The target was the preprotein translocase subunit SecB-like protein from Saprospira grandis, and the binder was a nanobody. All structures and binding outcomes here were computed, and none was measured. Numbering runs sequentially along each chain, not by an antibody scheme.

Target: MKLKLSKTIAPEFYLKHVPKATELVEAKLNLGFKQIYPSEQARRFDIQFHLNLLVPEGYELQVVYTAIFSTEEDIDEQFKTSDFPRVNAPAIAYPFLRAFVGQLSLNAGYKALLLPSINFTEFKQ

Starting design: EVQLVESGGGLVQAGDSLRLSCTASGRTSSRSSMAWFRQAPGKEREFVSVIFRSFGSTDYADSVRGRFSISADSAKNTVYLQMNSLKPEDTAVYYCAVPGPNSISNTNDEEYFDHWGQGTQVTVSS

The nanobody's CDR3 lay along a target strand, with S103, S105 and T107 pairing backbone to backbone with target L31 and F33. Binder I104 rested against target L29, L31, I118 and F123, while binder Y112 covered N30 to G32. From CDR2, F52 touched target H50, D59 formed a salt bridge with K34, and F55 lay across E12, F13, Y14, Q62 and V64.

## Variant 1

Basically, F55R, P99L and N102Y together pushed predicted binding far downward. No reliable pose emerged. Binder F55 had covered its patch with an aromatic ring, P99 had touched target N30, and N102 had hydrogen-bonded to the target L29 backbone. Any of the replacements could have been responsible.

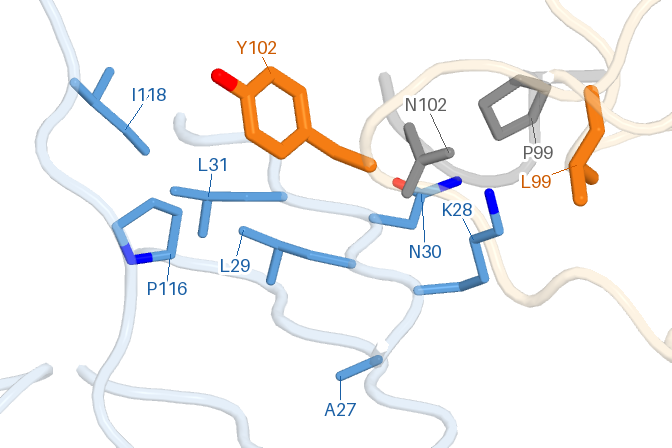
N102Y and P99L near target K28, L29, N30 and L31, with old side chains gray, new ones orange and target residues blue. Throughout, dashed lines are the polar contacts of just the one model drawn; the discussion ignores those that don't recur across predictions.

## Variant 2

Flagging N108S: predicted to be tighter than the starting design, it became the running best. Neither side chain held a steady target contact at this CDR3 position. Elsewhere, binder D59 lost its salt bridge to target K34, and I104 left F123. The contacts did not explain the gain.

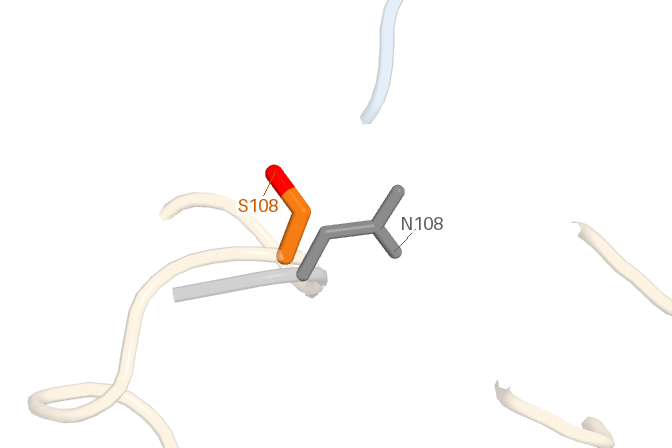
N108S, with no target residue close enough to draw.

## Variant 3

The predicted binding call for F55L was a loss. The leucine found no lasting contact where the ring had spanned target E12 to Y14, Q62 and V64. The pose shifted, and binder I104 regained target F123. Hydrophobicity alone seemed insufficient without the broad, flat ring.

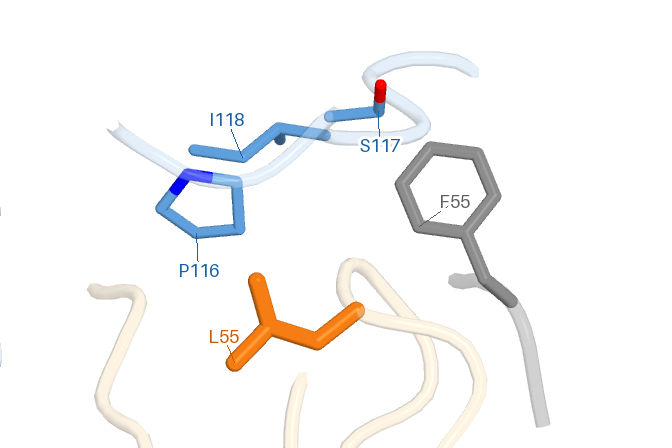
F55L with the binders superimposed, near target P116, S117 and I118.

## Variant 4

Looked at F55P next. Predicted call: reduced binding. Of the target patch that phenylalanine had covered, proline touched only E12. Its compact ring probably could not reach the rest.

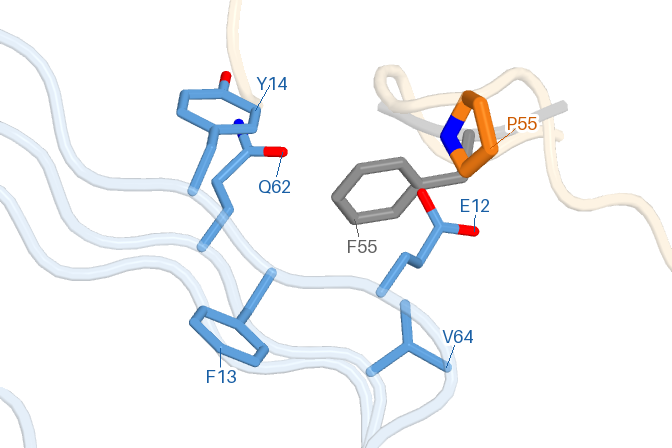
F55P beside target E12, F13, Y14, Q62 and V64.

## Variant 5

Basically, F55K sent modelled binding sharply downward. The nanobody adopted a different pose, with the lysine forming a salt bridge to target E26. That charge pair apparently could not make up for the lost aromatic packing.

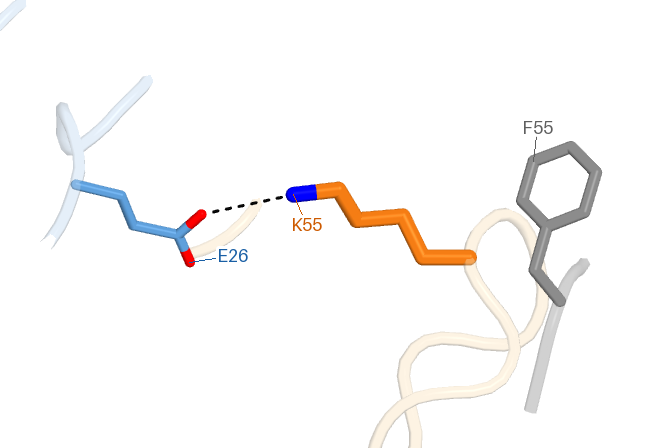
F55K with the binders superimposed, near target E26.

## Variant 6

Flagging S57P with Y112F: predicted to be far looser than the running best. No dependable pose was found. Binder S57 had grazed target Q48 and H50, and Y112 had hydrogen-bonded to N30. Proline restricts the backbone and phenylalanine lacks the hydroxyl, but this variant could not separate those effects.

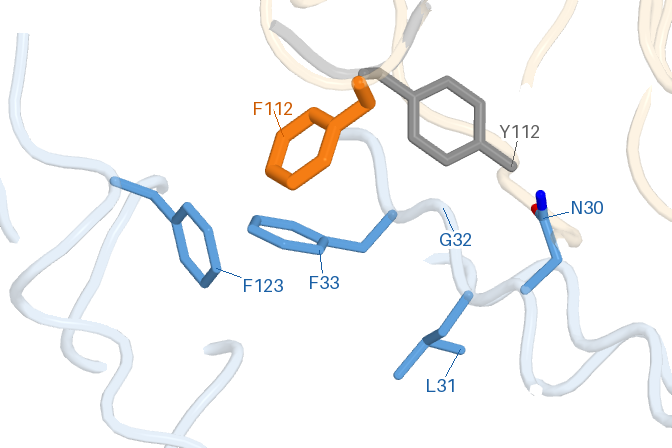
Y112F laid onto the earlier pose, beside target N30, L31, G32 and F33.

## Variant 7

The computed binding call for S32Y, F52L and F55D was a large loss. In a different pose, binder Y32 lay against target I118, E122 and F123 and hydrogen-bonded to the N119 backbone, whereas serine had only brushed N52. Neither new CDR2 residue kept steady contact. Removing both rings plausibly unseated that loop.

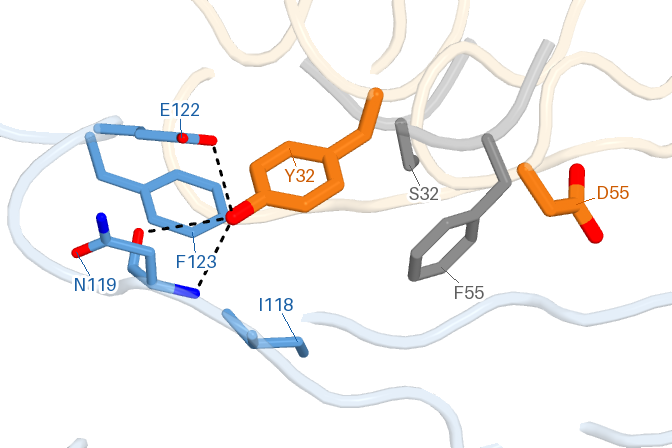
S32Y and F55D with the binders superimposed, near target I118, N119, E122 and F123.

## Variant 8

Looked at F52Y, S103L and Y112G together. Predicted call: greatly reduced binding. The pose could not be placed with confidence. Binder F52 had rested on target K34 and H50, S103 had paired with L31, and Y112 had covered N30 to G32. Glycine would strip that cover, though its share of the loss was unknown.

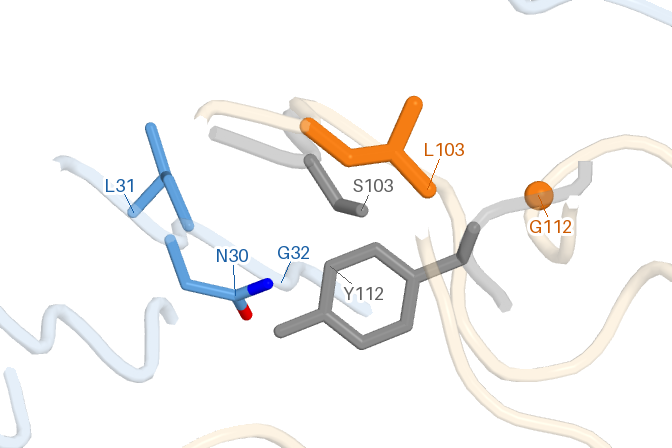
S103L and Y112G beside target N30, L31 and G32.

## Variant 9

Basically, S105G with Y112F pushed predicted binding upward, and this became the running best. Binder G105 kept the backbone bonds to target L31 and F33 but gave up F123. Binder F112 stayed on target L31 and G32 without the N30 contacts, and T107 stopped packing against F33.

Fewer contacts did not explain a gain, although glycine may have let the paired strands settle more comfortably. Since F112 was tolerated here, S57P became the likelier problem in variant 6.

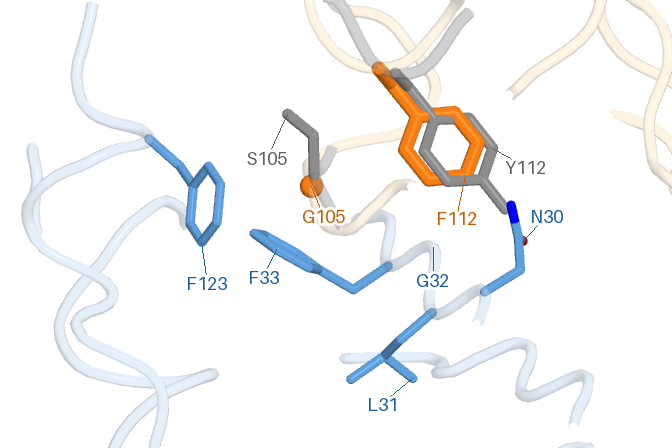
S105G and Y112F beside target N30, L31, G32, F33 and F123.

## Variant 10

Flagging S32G, S57T and D114A: predicted to be about level with the running best, which stayed. Threonine's extra methyl group turned a glancing contact at binder position 57 into packing against target H50. Binder G32 just brushed target N52, S54 gained packing on Q62, and position 114 still had no steady contact.

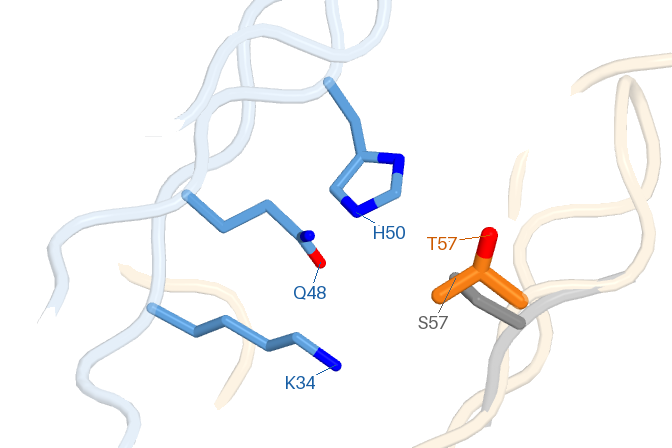
S57T beside target K34, Q48 and H50.

## Variant 11

The modelled binding call for S32G, S57T and T107A was a gain, and all were carried into the new running best. Binder A107 kept its backbone bond to target F33 and packed on K34, where threonine had packed on G32. Binder T57 again met target H50, and G32 brushed N52.

Around target K34, binder V50 gained packing and D59 regained its salt bridge, while T58 lost a backbone hydrogen bond. Framework D62 also paired with target K80. The smaller alanine may have let the binder close around K34, but variant 10 also carried D114A, so the comparison did not cleanly isolate T107A.

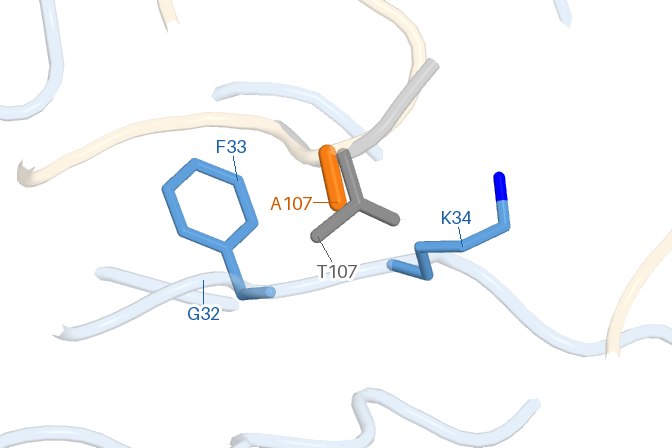
T107A beside target G32, F33 and K34.

## Variant 12

Looked at V50W next. Predicted call: essentially no effect on binding, so it was not kept. Tryptophan reached target H50 as well as K34, but binder T57 lost H50 and F52 traded K34 for V64. The bulk seemed mainly to redistribute contacts within CDR2.

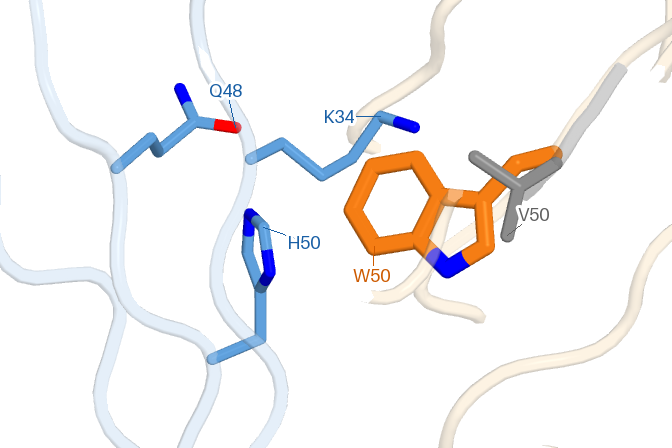
V50W beside target K34, Q48 and H50.

## Variant 13

Basically, P99I, P101F and G105R drove predicted binding far downward. No convincing pose remained. The binder's prolines had only skimmed target K28 to N30 but may have shaped CDR3. Arginine could also have crowded the pairing with target L31 and F33.

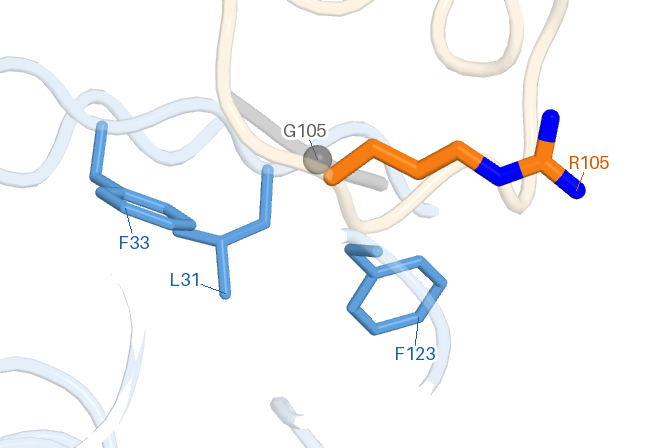
G105R beside target L31, F33 and F123.

## Variant 14

Flagging P99L with F113Y: predicted to be looser than the running best. Binder L99 packed on target N30, which proline had only grazed, while position 113 still made no steady contact. Backbone bonding to N30 moved from binder G100 to S103, which also paired with target L29. Losing proline may have rearranged the loop, though F113Y could have contributed.

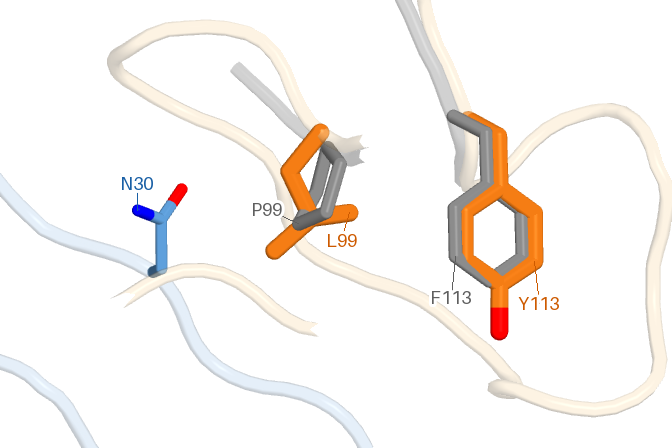
P99L and F113Y, with target N30.

## Variant 15

The predicted binding call for G32L, N102F and N106Q was roughly no change, leaving the running best in place. Binder L32 packed on target N30 and N52, F102 replaced a hydrogen bond to L29 with packing, and Q106 preserved asparagine's contacts with F33 and Q35. Binder V50 and A107 left target K34, and D62 lost K80, perhaps offsetting the added packing.

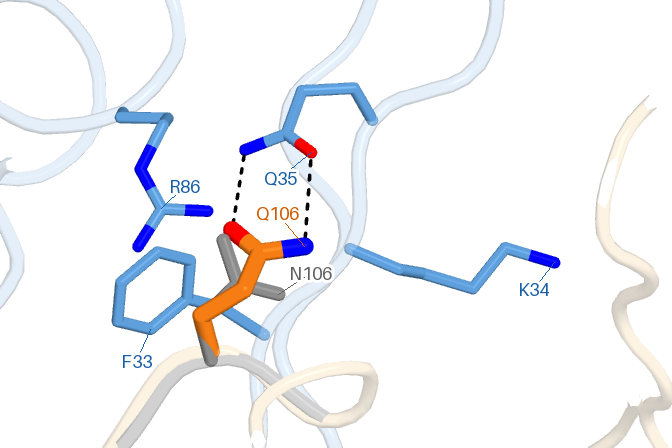
N106Q beside target F33, K34, Q35 and R86.

## Variant 16

Looked at F55L, G105N and F112W together. Predicted call: much weaker binding. The pose shifted, and binder L55 retained only target E12 and V64. Binder N105 added packing on target F123, while W112 added N30 and a hydrogen bond to the L31 backbone. F55L had already been unfavorable alone, and the larger CDR3 residues did not rescue it.

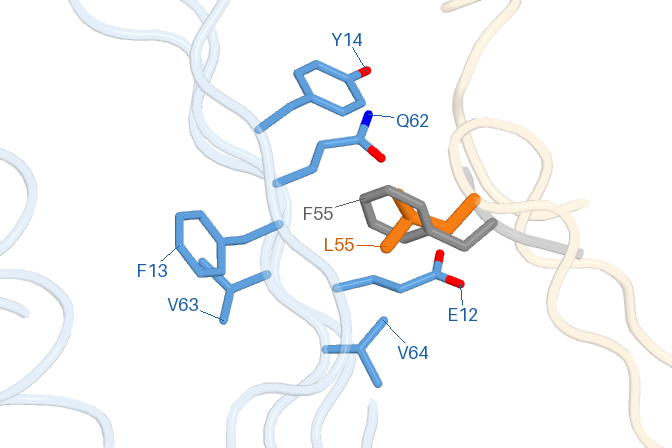
F55L beside target E12, F13, Y14, Q62 and V64.

## Variant 17

Basically, G105S with S108A pushed computed binding steeply downward. Binder S105 kept the strand pairing and touched target F123 again. In the running best, binder S108 had come to hydrogen-bond with target K34, which alanine could not do. Binder V50 and A107 also left K34, and D62 lost K80. The missing hydroxyl, the added bulk at position 105, or both may have loosened this region.

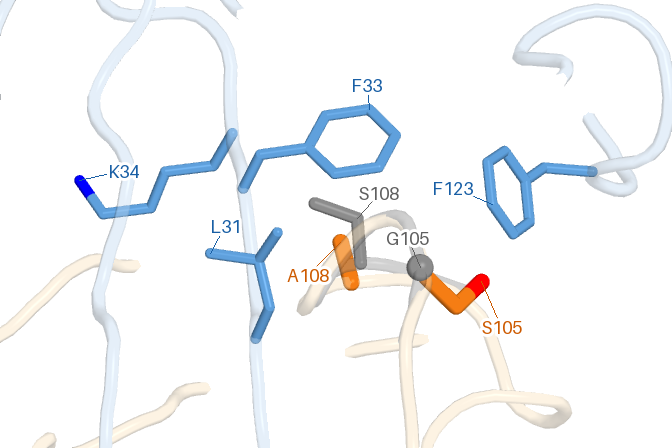
G105S and S108A beside target L31, F33, K34 and F123.

## The final design

Variant 11 was the overall best, carrying S32G, S57T, S105G, T107A, N108S and Y112F. It was predicted to bind far better than the starting design, with a confidently modelled interface.

Final design: EVQLVESGGGLVQAGDSLRLSCTASGRTSSRGSMAWFRQAPGKEREFVSVIFRSFGTTDYADSVRGRFSISADSAKNTVYLQMNSLKPEDTAVYYCAVPGPNSIGNASDEEFFDHWGQGTQVTVSS

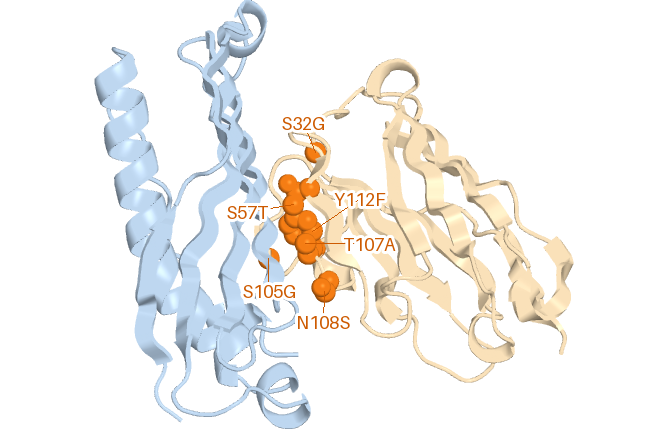
The whole final complex, with the target pale blue, the binder pale orange and side chains that differ from the start as orange spheres.

The predictions favored a CDR3 that pairs its backbone with target L31 and F33 through binder positions 103, 105 and 107. Small residues suited this stretch, with glycine at 105 and alanine at 107, although neither was tested alone. Beside them, hydrophobic I104 covered target L29, L31 and I118, an amide at 106 reached Q35, and an aromatic ring at 112 lay over L31 and G32 without needing a hydroxyl.

In CDR2, the clearest preference was phenylalanine at 55, spanning target E12, F13, Y14, Q62 and V64. Binder F52 and T57 covered target H50. Target K34 was surrounded by packing from binder V50, F52 and A107, the charge of D59 and the hydroxyl of S108. Further salt bridges joined binder R31, D62 and D109 to target E60, K80 and R86, respectively.

The predictions argued against aliphatic or charged replacements at binder position 55. More tentatively, since these came in combinations, they disfavored enlarging G105, replacing P99, putting proline at 57, and stripping the ring at 112 or the hydroxyl at 108. Extra bulk at 50, or at 32, 102 and 106 together, brought no predicted benefit.